# Working through an antibody interface with a Frigidibacter glutaredoxin-domain protein

The starting design is an antibody Fv that sits across a helix and the neighboring loops of its target, a glutaredoxin domain-containing protein from Frigidibacter.

Target sequence: MSHNHIELFTTPTCPDCVILKRWLEAQGLVYIERDLRNPGIAEEARRRTGLRIAPITIIDGKALWGPAADQIARLRPLIGVAHAD

Starting heavy and light chains: VH: EVQLVESGGGLVQPGGSLRLSCAASGFTFSDYTIHWVRQAPGKGLEWVSAILNIDDYTYYADSVKGRFTISRDNSKNTLYLQMNSLRAEDTAVYYCARNIVLDEDSDTYSDVWGQGTLVTVSS VL: DIQMTQSPSSLSASVGDRVTITCQASQDIIFALNWYQQKPGKAPKLLIYDASNLHTGVPSRFSGSGSGTDFTFTISSLQPEDIATYYCQQDYDAPLTFGQGTKVEIK

Folding the sequences together gives this model.
Amino acid sequence: MSHNHIELFTTPTCPDCVILKRWLEAQGLVYIERDLRNPGIAEEARRRTGLRIAPITIIDGKALWGPAADQIARLRPLIGVAHAD
Amino acid sequence: EVQLVESGGGLVQPGGSLRLSCAASGFTFSDYTIHWVRQAPGKGLEWVSAILNIDDYTYYADSVKGRFTISRDNSKNTLYLQMNSLRAEDTAVYYCARNIVLDEDSDTYSDVWGQGTLVTVSS
Amino acid sequence: DIQMTQSPSSLSASVGDRVTITCQASQDIIFALNWYQQKPGKAPKLLIYDASNLHTGVPSRFSGSGSGTDFTFTISSLQPEDIATYYCQQDYDAPLTFGQGTKVEIK
């Protein structure tokens, strides 16, 4: 099982990004933050996920979109089996 | 030969329902986010909805939330828009469009739209 | 929702003129702004993505600039085939939104 590679695409004014980062940290999960203000990062997000609307979470190659609550609900079954709660 | 072809438009009474289809060909349909965009006669473009390529996550314009449902059937390469509780202001040509996204075959951004289908909501 | 306001709503110009269209976002969208061309009876066609990047195959007389809330679209030398309506569109946040359009005509 691999769930340690997490990338989070964000913007500075994104409230859902803050919620999502705090939730990931509370789960003890490490993530790499990608700033969508960078044109190269925005192109990469569109290329890899189809949109550039923050927040975008990529966990072990799977992309998740939408508000933090929606993403958290979808992240729970994807993170380590013993810690799914 | 990348194509999107809309169908299912027609005349419907206010409060009625209609389902639009968008048939895709020439690309791996399941890999792309697809949009519905509409244009009222003589008016500008209005984005309606999108469905993402993985897990079918959906976005809606405020004007259609709760009334319209976007869905896709990847086995049929077909996008749908179920329109309920139709109003006169929903009268428009409806386009399906593939998102502005990197074309996996050419490593360049591509822009693909259908020809549109007319929905008229009138007494 | 992010509102996009275009100016002008319409314009007439002579062949060879420089044409400028502006688009203003109701909030900072950094560079998440695309420009489309639509000819009567046809689907829209992407010209510029991310404020300033020319889409493949689009003539170099078309350009875009700006960031934040204020964006500009320019046709450096208007041609007869450029008669169309032009739309800006933001993809910074859902719902995606278009400007109201700018109709360009030849005098």

Numbering runs sequentially along each chain. All structures here are modelled, and every effect on binding is predicted from those models rather than measured.

CDR-H2 lies over target L51 and W65, with heavy D55 pairing with target K62 and R74. CDR-H3 reaches the helix carrying target R46 and R47. On the light side, CDR-L1 covers target R37 to P39, A42 and R52, while light D50 and D91 both pair with target R46. This design is the current lead until a mutant improves on it.

## The heavy loops near target G50 and W65, and the CDR-L3 edge

The first mutant combines N to L at heavy position 53 with N to D at heavy position 99. The change seems to hurt predicted binding badly. Heavy N53 only grazes target T49 and W65, whereas heavy N99 hydrogen bonds to the backbone of target G50. The mutant has no reliable pose. Aspartate lacks asparagine's side-chain hydrogen bond donor, which could matter here, but the two effects can't be separated.

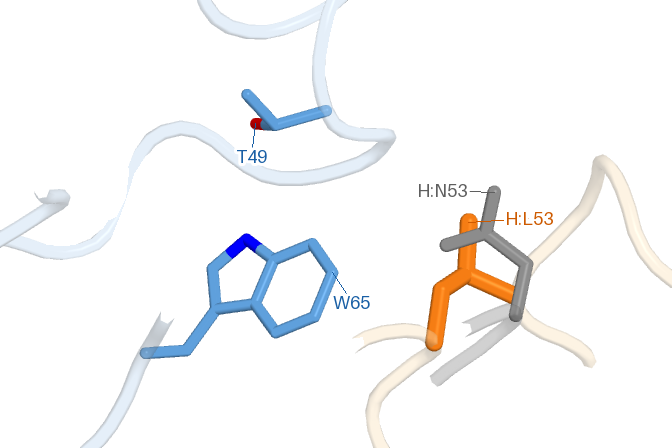
Heavy N53L near target T49 and W65, with the mutant laid onto the earlier pose, the old side chain in gray, the new one in orange and target residues in blue. Here and below, any dashes link polar atoms that lie close in one sampled model; a bond that most other predictions lack is treated as absent in the text.

Applied to the current lead, D to S at heavy position 55 is predicted to strongly disfavor binding. The aspartate forms salt bridges with target K62 and R74, and with serine the model finds no convincing placement. A short, neutral side chain presumably can't hold those two positive groups.

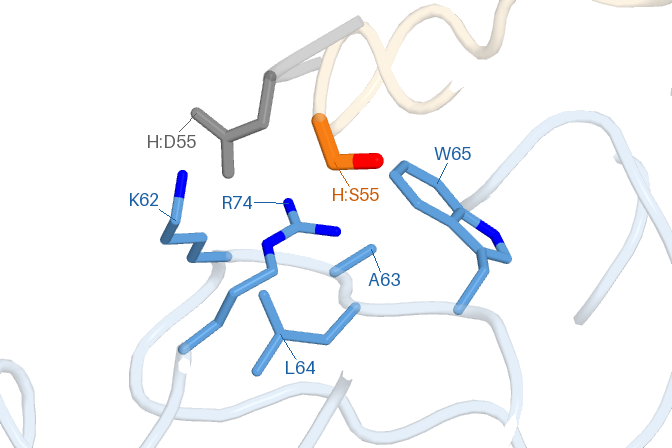
Heavy D55S laid onto the earlier pose, beside target K62, W65 and R74.

Next come D to M at heavy position 55 and Y to M at light position 92. Basically, they push predicted binding far downward. Methionine can replace neither the salt bridges of heavy D55 nor the hydroxyl of light Y92, a residue that hydrogen bonds to target T11 and T13. The pose is again uncertain. Given the serine result, losing the heavy-chain charge could be enough, so this says little about light 92.

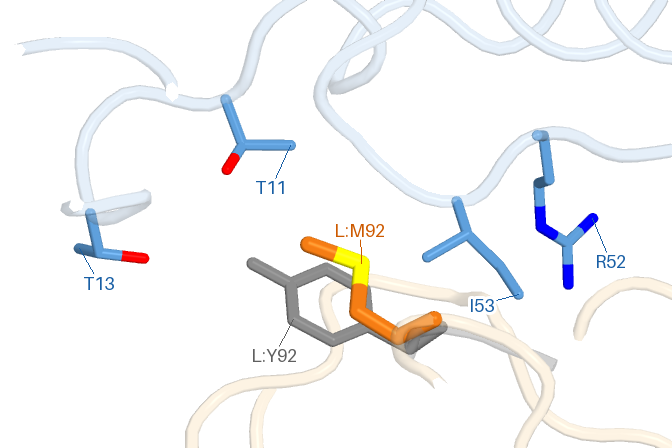
Light Y92M with target T11, T13, R52 and I53.

## CDR-L1 and CDR-L3 around target R52

For A to M at light position 32, the predicted outcome is a much more stable complex, and this mutant becomes the current lead. Both side chains rest against target R52, but methionine is longer and can plausibly cover more of the arginine's hydrocarbon stem.

The rest of the interface shifts too. Heavy T33 gains a hydrogen bond to the target G50 backbone, heavy L52 meets G50, and heavy I54 meets target T49. Heavy Y57 loses its contacts with target G66 and D70, and light D50 loses its salt bridge to target R46. The benefit may therefore come partly from how the whole Fv settles.

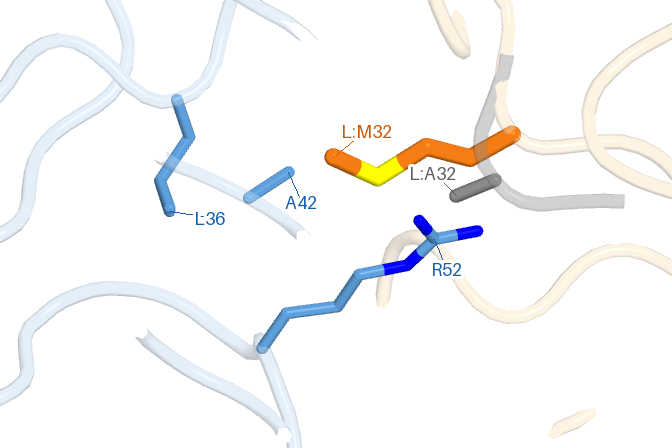
Light A32M with target L36, A42 and R52.

Following I to L at light position 30 and Y to I at light position 92, the complex is predicted to be more stable. Leucine sits against target R37 just as isoleucine does. At light 92, the tyrosine's hydrogen bond and packing with target T11 give way to glancing contacts with T11 and R52 to A54. Light M32 now also reaches target L36, although light D50 ends up near the like-charged target E43. Neither substitution can claim the gain alone, and both carry forward in the current lead.

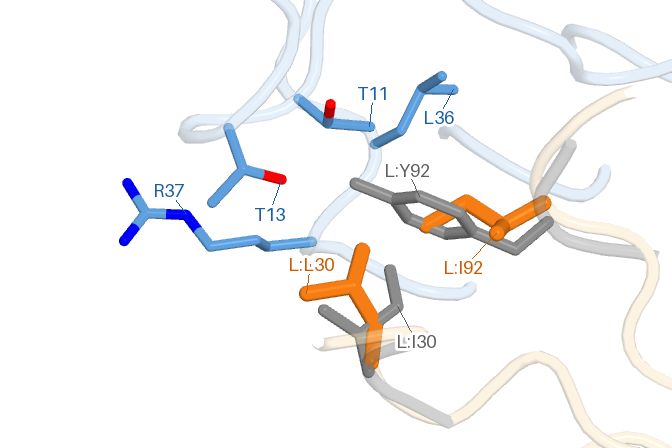
Light Y92I and I30L with target T11, T13, L36 and R37.

Now take D to P at light position 91 with D to T at light position 93. The prediction is a large loss of affinity. In the current lead, light D91 forms salt bridges with both target R46 and R52, while light D93 just brushes target I53. No dependable pose emerges for the mutant. Proline removes a well-placed charge and restricts the backbone, so it is the likelier cause.

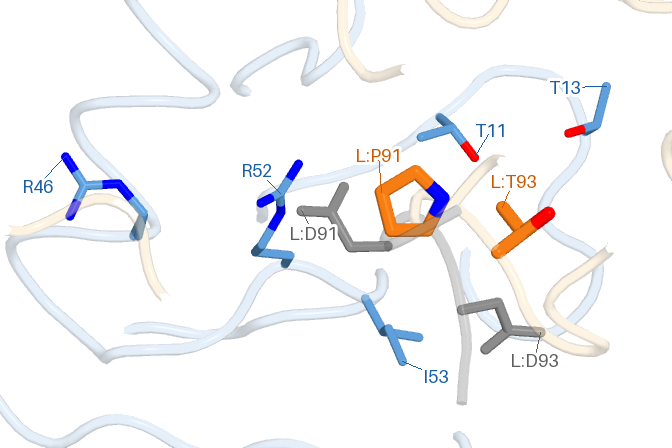
Light D91P and D93T with target R46, R52 and I53.

On its own, D to T at light position 93 seems to hurt predicted binding, though less than the pair does. Threonine brushes target I53 much as aspartate does, and across the interface heavy T33 stops packing against target G50. The local contacts don't explain the loss. The milder result does suggest that the proline adds damage of its own.

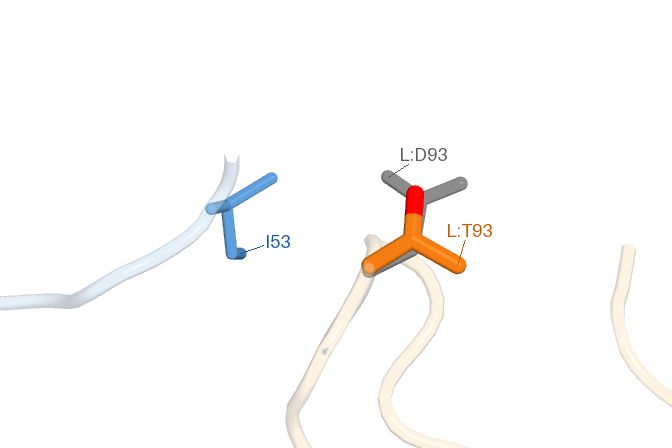
Light D93T beside target I53.

Applied to the current lead, M to F at light position 32 disfavors binding in the model. The ring keeps the contact with target R52 but trades L36 for A42, and neighboring light F31 loses touch with target N38. A broad, rigid ring probably fits this space less well than a flexible chain.

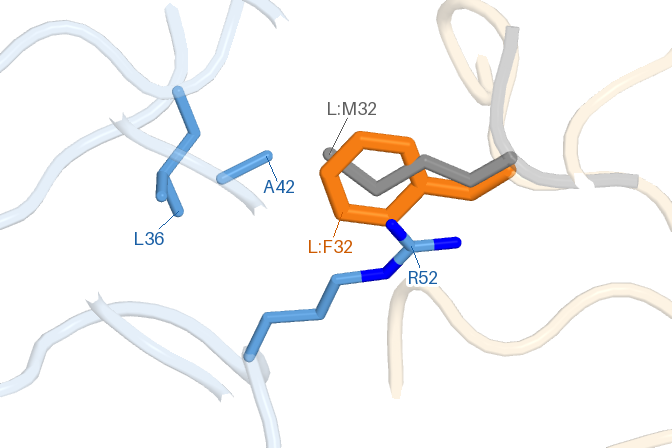
Light M32F with target L36, A42 and R52.

## CDR-H3, CDR-L3 and CDR-H1

The next mutant has Y to R at heavy position 109 and A to P at light position 94. Basically, this sends predicted binding sharply downward. In the current lead, heavy Y109 packs against target E43 and hydrogen bonds to it. Arginine might look like a natural partner for that glutamate, yet it makes no lasting target contact. Proline at light 94 actually sits more firmly against target I53 than alanine does. Losing the tyrosine is a plausible cause, but an effect of proline on its loop can't be excluded.

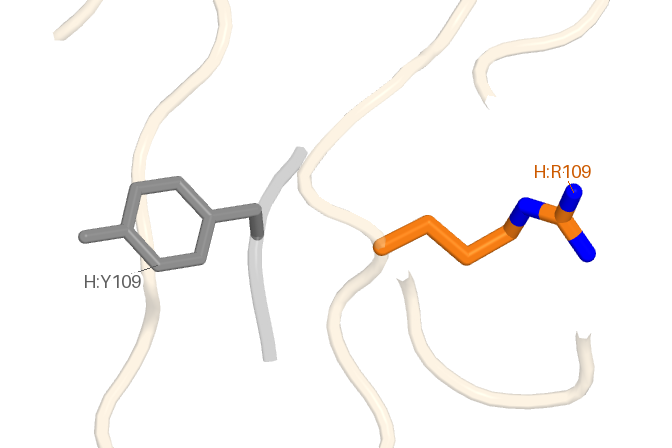
Heavy Y109R, with the old binder laid onto the new pose and no target residue close enough to draw.

For D to Y at light position 91, the computed outcome is a heavily destabilized complex. The salt bridges to target R46 and R52 can no longer form, and the model can't place the antibody with confidence. Tyrosine can stack against arginine, but together with the proline result, this suggests the site wants a compact negative charge.

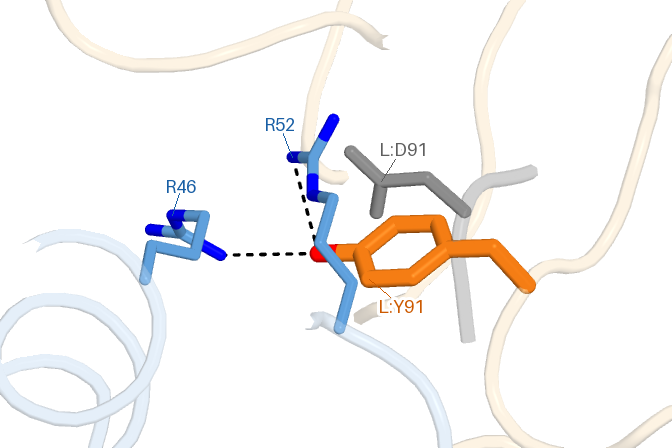
Light D91Y with target R46 and R52.

Following I to M at heavy position 34, the modelled complex is about equally stable. Neither residue makes steady contact with the target, which fits a position that usually points into the antibody's core. Light D50 is no longer close to target E43, but that brings no clear benefit, and the current lead keeps its isoleucine.

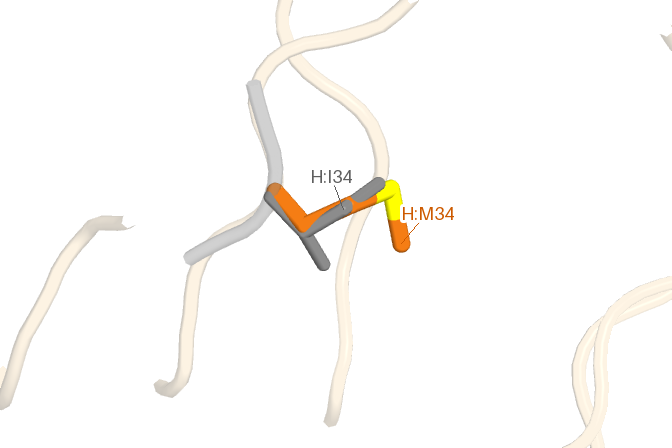
Heavy I34M, with no target residue near enough to be shown.

## CDR-H2 and CDR-L1

With Y to W at heavy position 57, the prediction is a steep loss of affinity. In the current lead the tyrosine lies against target W65 and G66, whereas the tryptophan mutant has no trustworthy pose. Glycine has no side chain, so a ring here sits close to the target backbone and may depend on a fairly exact size and shape.

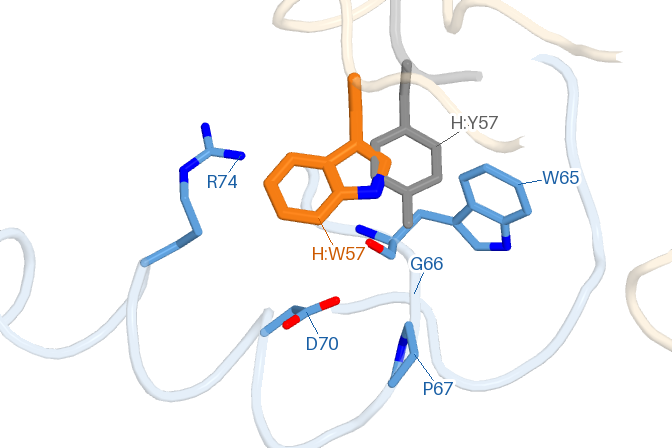
Heavy Y57W with target W65, G66, P67, D70 and R74.

The M to S change at light position 32 seems to do major harm to predicted binding. Methionine spans target L36 and R52, and with serine the placement becomes uncertain. Serine is probably too short and too polar to fill the space between them.

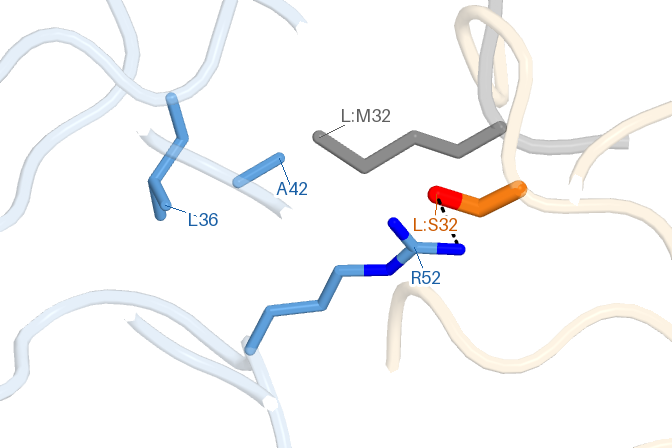
Light M32S with target L36, A42 and R52.

Applied together to the current lead, D to L at heavy position 55 and Y to K at heavy position 57 are expected to strongly disfavor binding. Heavy D55 pairs with target K62 and R74 and touches W65, while heavy Y57 covers W65 and G66. The mutant yields no credible pose. It removes a negative charge and adds a positive one near a basic patch, though each substitution's share is unknown.

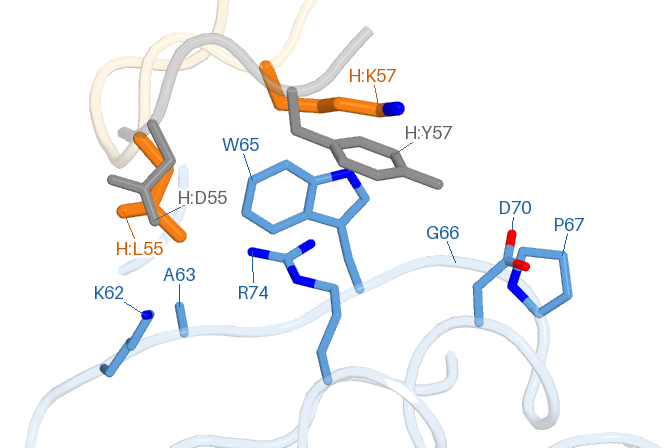
Heavy D55L and Y57K with target K62, W65, G66, D70 and R74.

Basically, reverting M to A at light position 32 drives predicted binding far downward. Alanine loses target L36 and hardly reaches R52. Light F31 also lets go of target N38, heavy Y59 leaves target I53, and heavy T33 loses its hydrogen bond to the target G50 backbone. That bond arrives with methionine and leaves with it, supporting the idea that light 32 helps seat both chains.

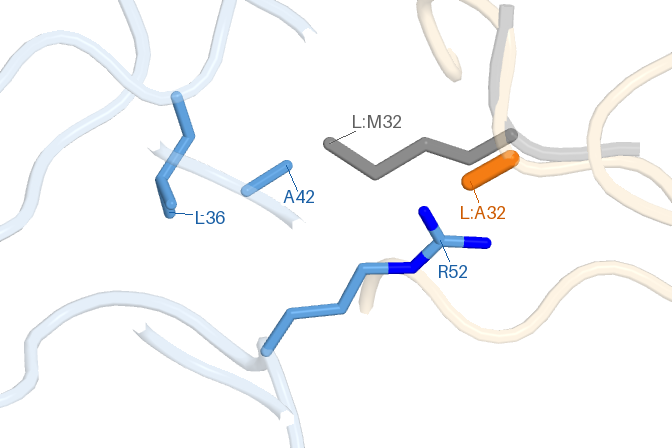
Light M32A with target L36, A42 and R52.

For L to A at heavy position 52, the predicted outcome is a much less stable complex. Leucine touches both target L51 and W65, but alanine keeps only W65. Heavy I54 loses W65, heavy T33 loses its bond to target G50, and light F31 loses target R37. Heavy Y57 regains a hydrogen bond to target D70, apparently too little to offset the thinner hydrophobic packing.

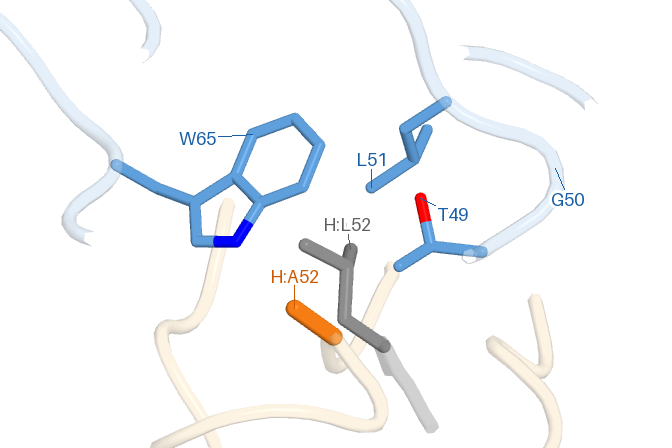
Heavy L52A with target T49, G50, L51 and W65.

## What this target wants from a binder

The best design overall keeps the starting heavy chain and carries three light-chain substitutions: I to L at position 30, A to M at position 32, and Y to I at position 92. Its predicted binding is far better than the starting design's, and its interface is modelled with confidence.

Final heavy and light chains: VH: EVQLVESGGGLVQPGGSLRLSCAASGFTFSDYTIHWVRQAPGKGLEWVSAILNIDDYTYYADSVKGRFTISRDNSKNTLYLQMNSLRAEDTAVYYCARNIVLDEDSDTYSDVWGQGTLVTVSS VL: DIQMTQSPSSLSASVGDRVTITCQASQDILFMLNWYQQKPGKAPKLLIYDASNLHTGVPSRFSGSGSGTDFTFTISSLQPEDIATYYCQQDIDAPLTFGQGTKVEIK

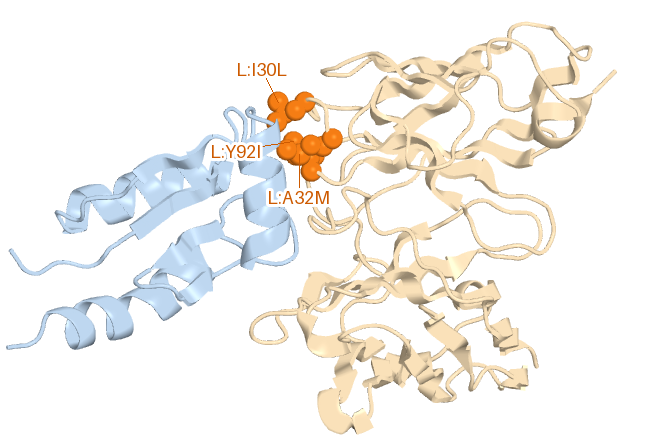
The whole final complex, with the target in pale blue, the binder in pale orange and the side chains that differ from the start as orange spheres.

The predictions favor aspartates at two basic sites: heavy 55 against target K62 and R74, and light 91 against target R46 and R52. Every mutant that removes either one fares far worse.

They also favor closely fitted packing. Light 32 does best with a long, flexible, nonpolar methionine between target L36 and R52. Heavy 52 prefers leucine to alanine against target L51 and W65, and heavy 57 prefers tyrosine to tryptophan over W65 and G66. Light L30 and I92 are supported only as a pair. Heavy N99, at the target G50 backbone, and heavy Y109, at target E43, look worth keeping, though neither is tested alone.

On these predictions, avoid neutralizing the two aspartates, shrinking light 32 or heavy 52, or forcing larger rings into light 32 or heavy 57. Be careful at the edges too, since light D93 makes little contact and is still favored over threonine.